Client: The target is a HIT family hydrolase from Alphaproteobacteria.

Target sequence: MTYDPTNIFAKILKGELPCHKVYEDDTALVMLDIFPQSKGHTLVIPKAPSRNLLDADPAALSAVMPLVQRVAKALQTVTKADGIRLAQFNEAPAGQTVFHLHFHLIPAYEGTAFGAHASGRADDAELAQLAKDLAAVL

Starting minibinder: SKEDDKIAKKLIKELVKLVKSGEATPFQAAMLLSVEEMRIVVSYLIRKGKVDESKFSADEPLEIFYGLYLYLKKVKKNQ

Computed backbone of the complex, before any changes:
Amino acid sequence: MTYDPTNIFAKILKGELPCHKVYEDDTALVMLDIFPQSKGHTLVIPKAPSRNLLDADPAALSAVMPLVQRVAKALQTVTKADGIRLAQFNEAPAGQTVFHLHFHLIPAYEGTAFGAHASGRADDAELAQLAKDLAAVL
Amino acid sequence: SKEDDKIAKKLIKELVKLVKSGEATPFQAAMLLSVEEMRIVVSYLIRKGKVDESKFSADEPLEIFYGLYLYLKKVKKNQ
């Protein structure tokens, strides 16, 4: 299995497609998921062109994990989440649908169940405000 | 289906109006449709040669969403 540089996240990283950007540096882009499983569902997308965990350079993985932690903490502050789920999927049978390494940070709220990813598209204005709020604490 | 085509034509007309008037950006306009509405619209646009089927998977909602976005961006550019 090889890396396809025409995938959606590769295009977003190149600036060819828009997103609700939260943060960006030399190692990664952080953006909101437009089909969130919960309010604040955020993606950390390393810039290295890895398909998933199975082909990723260990040094690149090490470089991005502090950012994953920092974003998770920002999510707790901004969304008042009771917990944060961290998920990453490797290949279609395991649930991967875009073949560029990305980490899901999914806020959990007591008394609220997670929505299905494909069925829960978020409001654009709400995402824009949330991205602004998250950016302010990163 | 003919019912789907009727729905697609109506939705496209509404989205194009919003984009051309400046009331919504192409990204915002694409965000207004449900996943099912996007599938209906994008399938129609592919059949009309307005969206290139070879560039995305019709089973992936993100690819369908960005297919619609790119169509609306082209509409905005060509006004």

Consultant: All the structures and outcomes here are computed from models of the binding interface, not measured.

Client: What does Phe65→Met do in the binder?

Consultant: This mutant scores far below the starting design. Phe65, in helix 4, rests against the target's Ile34. With methionine, the binder cannot be placed reliably, so there are no new contacts to compare.

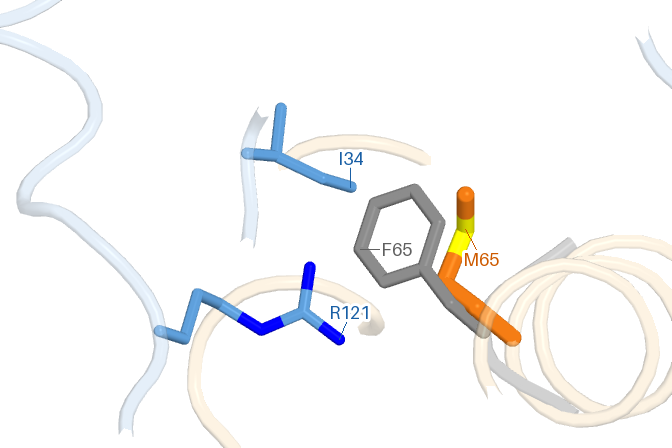
Phe65→Met near target Ile34 and Arg121, with the old side chain gray, the new one orange and target residues blue. These views use one predicted model apiece and draw its polar contacts as dashes; the discussion ignores those that don't recur across predictions.

Client: And Gln28→His?

Consultant: It ranks lower than the parent sequence, meaning the best design so far. Gln28, in helix 2, touches target Asp124 and hydrogen-bonds to it. Histidine keeps the contact without the bond, perhaps because its ring positions a donor less freely.

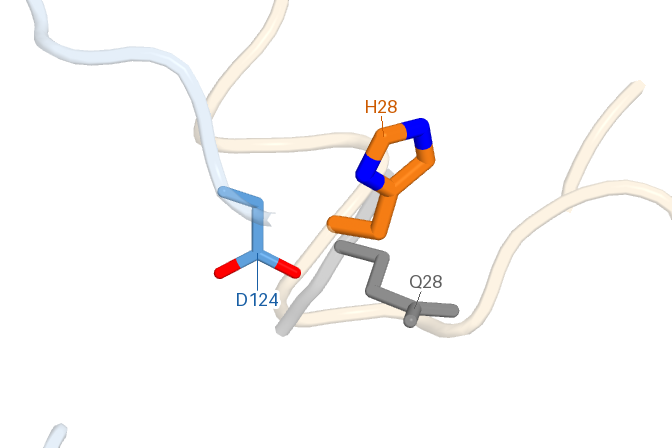
Gln28→His beside target Asp124.

Client: How does Phe65→Trp fare?

Consultant: Predicted affinity is far lower. Tryptophan reaches target Phe35 as well as Ile34, but binder Gln28 loses its hydrogen bond. Since methionine also fares badly, the site seems to suit phenylalanine's particular size and shape.

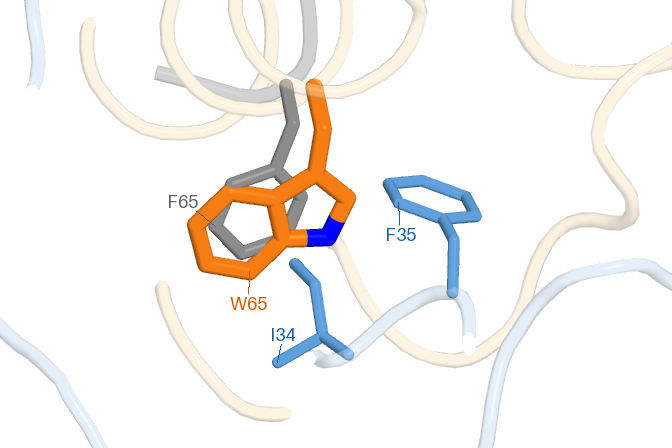
Phe65→Trp with target Ile34 and Phe35.

Client: What about Gln28→Tyr + Glu60→Asp?

Consultant: The pair is computed to be strongly unfavorable. Tyrosine meets target Asp124 without a hydrogen bond. In a binder loop, the shorter Asp60 gives up glutamate's bond to target Thr97 and only grazes Thr97 and Val98. Either edit could be responsible.

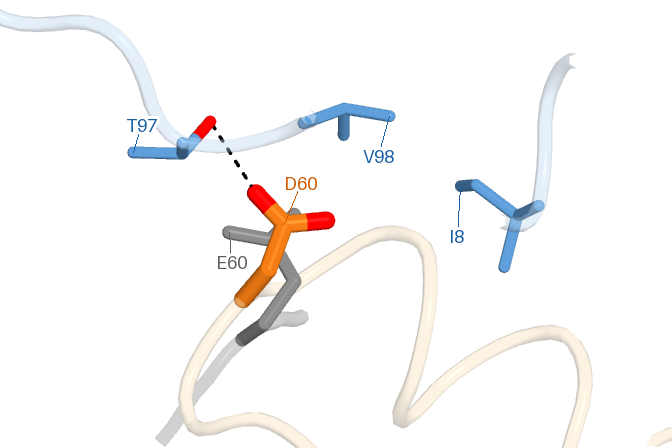
Glu60→Asp near target Ile8, Thr97 and Val98.

Client: And Phe27→Glu + Glu53→Tyr?

Consultant: This mutant is far inferior by the score, and its placement on the target is uncertain. Phe27, in helix 2, normally lies against target Pro18 and His20, while loop residue Glu53 has no regular partner. Trading that ring for a charge is the likelier cause, though the edits are not separated.

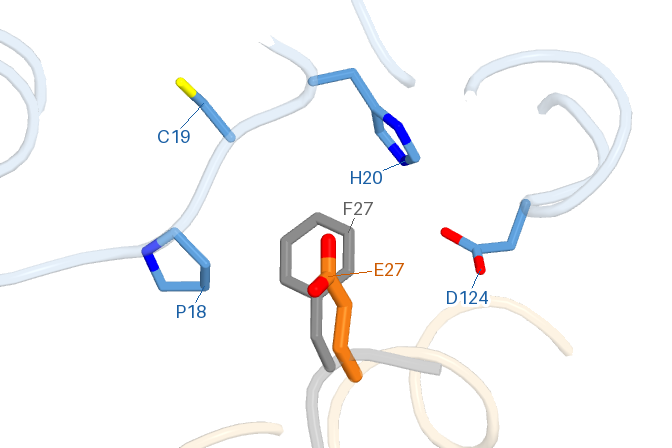
Phe27→Glu with target Pro18, Cys19, His20 and Asp124.

Client: What happens with Ser34→Asp?

Consultant: It scores above the parent sequence and takes its place. Either loop residue only brushes target Arg121. Elsewhere, binder Pro61 gains contact with target Ala118, and binder Met31 loses a backbone hydrogen bond to that arginine. Attraction between aspartate and arginine may explain the gain.

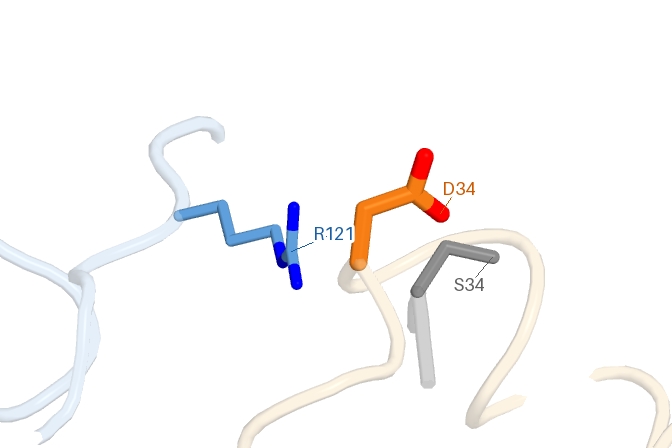
Ser34→Asp beside target Arg121.

Client: How about Ala24→Lys + Met38→Leu?

Consultant: Predicted affinity is higher, and both edits carry forward. Loop position 24 has no lasting target contact either way. In helix 3, leucine meets target Phe35 as methionine does. A less flexible hydrophobic side chain may suit that ring, but neither edit can be credited alone.

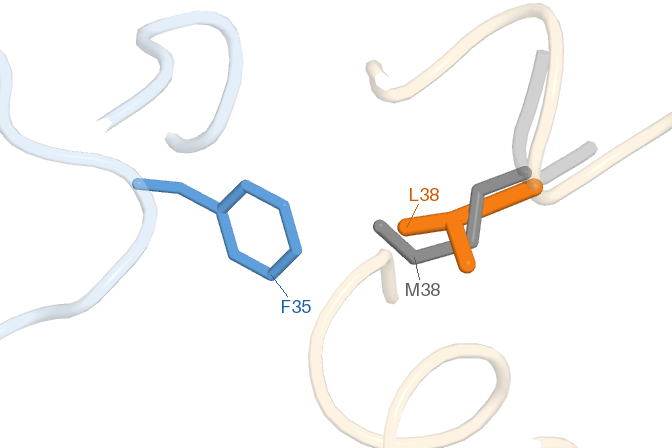
Met38→Leu beside target Phe35.

Client: What does Tyr69→Leu do?

Consultant: It ranks far lower. Tyr69, in helix 4, spans target Leu17 and Pro18, whereas leucine reaches only the proline. The broad ring probably covers this nonpolar loop better.

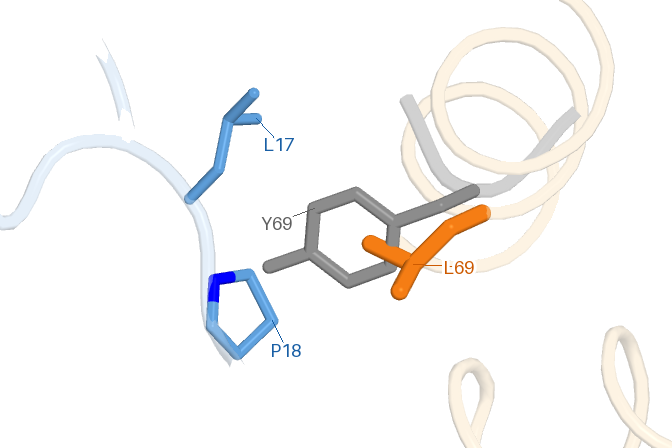
Tyr69→Leu with target Leu17 and Pro18.

Client: And Ile7→Lys?

Consultant: The score is about level, so Ile7 stays. Neither side chain at this helix 1 position engages the target consistently.

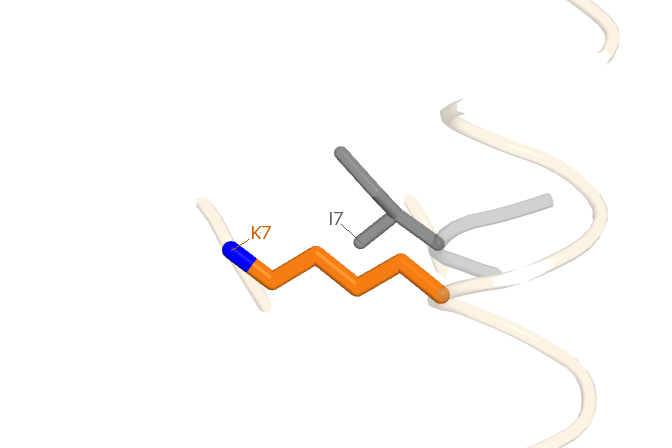
Ile7→Lys, with no target residue close enough to draw.

Client: How does Leu62→Met compare?

Consultant: Predicted affinity is essentially unchanged, and leucine remains. From helix 4, Leu62 contacts target Ile8, Phe9, Ile34 and Phe35. Methionine holds only Ile8 and Phe9, which suggests some latitude in how this hydrophobic patch is filled.

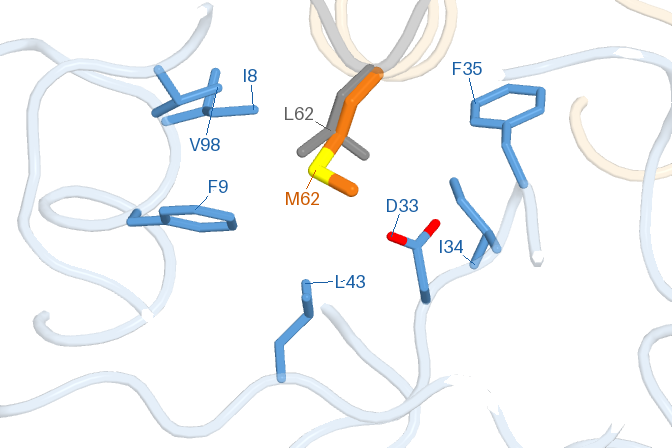
Leu62→Met among target residues including Ile8, Phe9, Ile34 and Phe35.

Client: What about Lys55→His?

Consultant: It ranks alongside the parent sequence and is not kept. The loop lysine skims target Thr6 and Lys11, while histidine has no persistent contact, so those light touches appear to matter little.

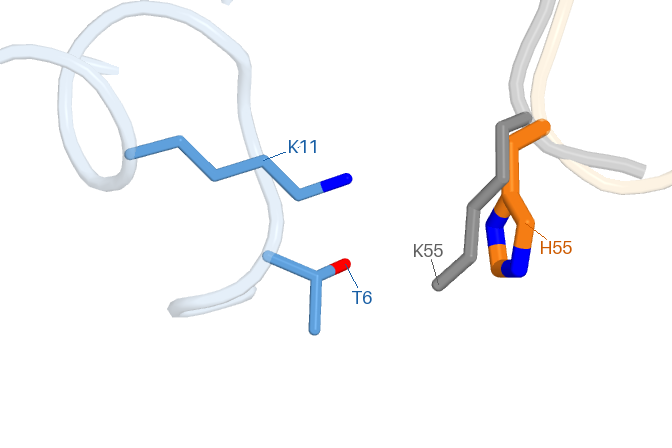
Lys55→His near target Thr6 and Lys11.

Client: And Leu70→Met?

Consultant: The edit is computed to be roughly neutral and is left out. Both hydrophobic side chains reach target Leu17 from helix 4. Binder Glu60 loses its hydrogen bond to target Thr97, hinting that this bond is dispensable.

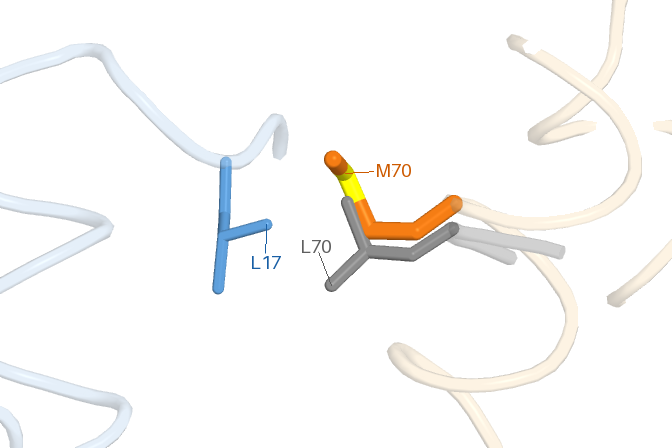
Leu70→Met beside target Leu17.

Client: What comes of Val35→Ile?

Consultant: It scores about the same, so valine stays in helix 3. Both branched residues lean on target Phe35, and binder Leu62 slips away from target Ile8 with no evident net cost.

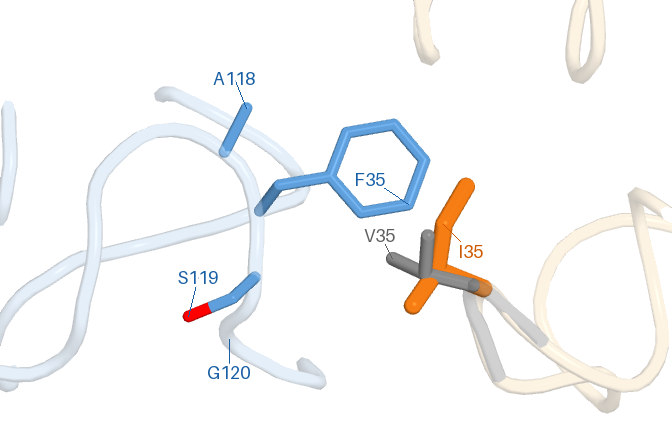
Val35→Ile with target Phe35, Ala118, Ser119 and Gly120.

Client: How does Lys55→Gln + Tyr69→Leu do?

Consultant: It scores far below the parent sequence. Gln55 just grazes target Lys11, and Leu69 again misses target Leu17. Binder Leu32 also loses a backbone hydrogen bond to target Arg121, and binder Pro61 leaves target Ala118. Tyr69→Leu causes a large drop alone, so it probably dominates here.

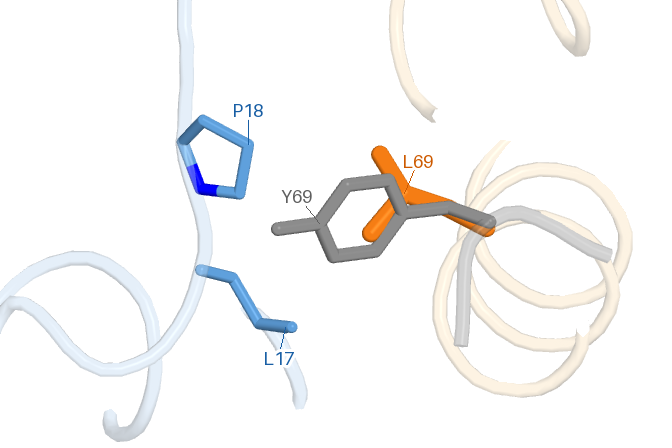
Tyr69→Leu near target Leu17 and Pro18.

Client: And Ile64→Ala?

Consultant: This mutant is superior by the score and becomes the parent sequence. Position 64, in helix 4, has no stable target contact before or after. Binder Phe56 gains contact with target Ile8, while binder Phe65 loses one with target Phe35. The smaller side chain may let its neighbors resettle, but no direct contact explains the gain.

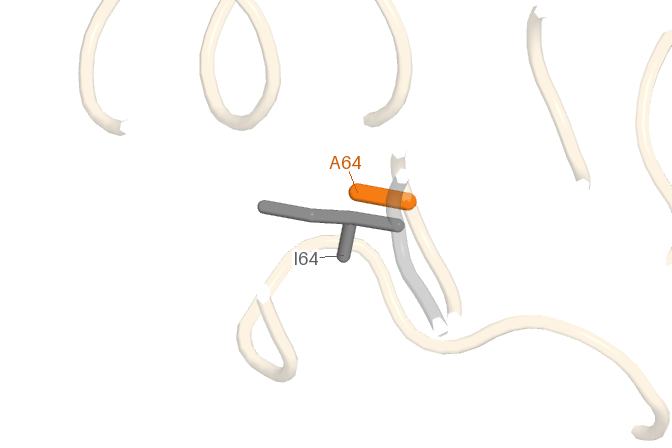
Ile64→Ala, with no target residue near enough to show.

Client: What does Leu70→Ala do?

Consultant: Its rank hardly moves, and Leu70 is retained. Alanine no longer reaches target Leu17, so that contact seems optional from this position.

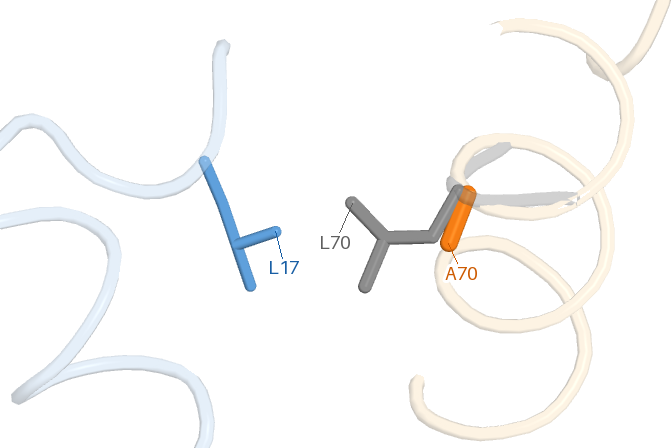
Leu70→Ala near target Leu17.

Client: What about Glu63→Ile + Tyr69→Glu?

Consultant: Predicted affinity is much lower. In helix 4, Glu63 sits against target Ile8, whereas isoleucine only skims Ile8, Thr97 and Val98. Glu69 keeps target Pro18 but loses Leu17. Binder Phe56 and Leu62 part from target Ile8, and binder Met31 from target Ala122, although binder Phe65 regains target Phe35. Losing tyrosine's ring fits the earlier drops, but Ile63 may contribute.

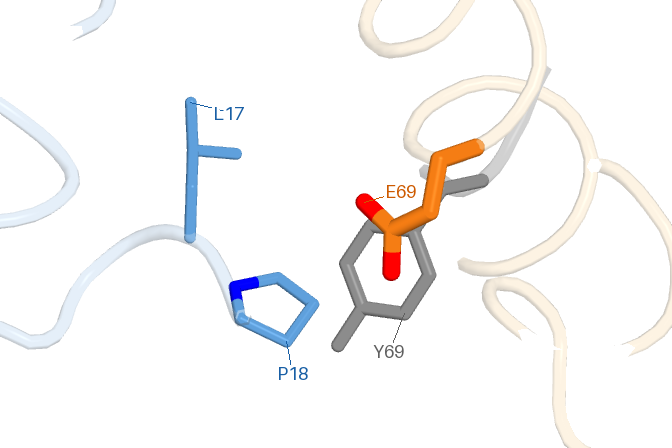
Tyr69→Glu with target Leu17 and Pro18.

Client: And Phe56→Tyr?

Consultant: By the score it is about equal, so it is not adopted. This loop residue still touches target Ile8 and adds a hydrogen bond to target Lys11, which may merely replace bonds to water.

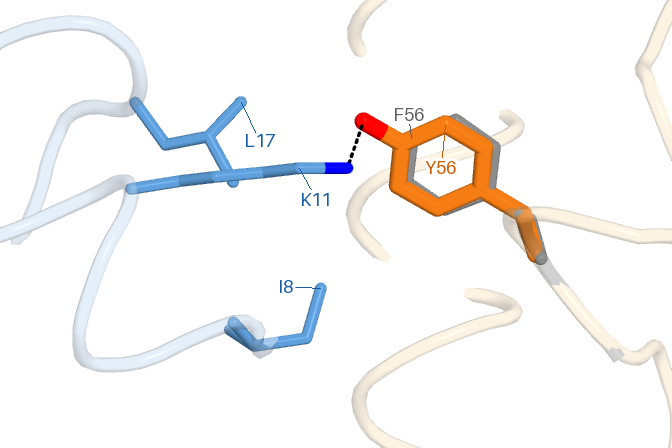
Phe56→Tyr with target Ile8, Lys11 and Leu17.

Client: Which design ranks highest overall?

Consultant: The one carrying Ala24→Lys + Ser34→Asp + Met38→Leu + Ile64→Ala. It scores far above the start, and its interface is predicted with confidence.

Final sequence: SKEDDKIAKKLIKELVKLVKSGEKTPFQAAMLLDVEELRIVVSYLIRKGKVDESKFSADEPLEAFYGLYLYLKKVKKNQ

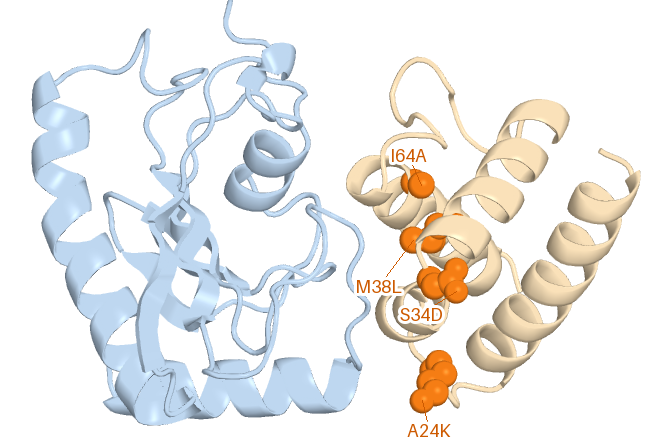
The whole final complex, with the target pale blue, the binder pale orange and side chains that differ from the start as orange spheres.

Client: So what does this target want from a binder?

Consultant: The predictions favor a largely hydrophobic face built around helix 4, with phenylalanine at 65 against target Ile34 and tyrosine at 69 across target Leu17 and Pro18. Binder Tyr66, never varied, covers target Ile8, Ile12, Leu17 and Pro18 and hydrogen-bonds to that proline's backbone. Position 62 accepts leucine or methionine, and 70 tolerates even alanine.

In helix 2, the models appear to prefer Phe27 against target Pro18 and His20, and Gln28 beside target Asp124, although that hydrogen bond is absent from the final design. Helix 3 meets target Phe35 with aliphatic side chains: valine or isoleucine at 35, and leucine at 38, favored together with Lys24. Aspartate at 34, near target Arg121, and a small alanine at 64 also rank higher.

The predictions weigh against methionine or tryptophan at 65, histidine at 28, and removing the ring at 69 or, less certainly, at 27.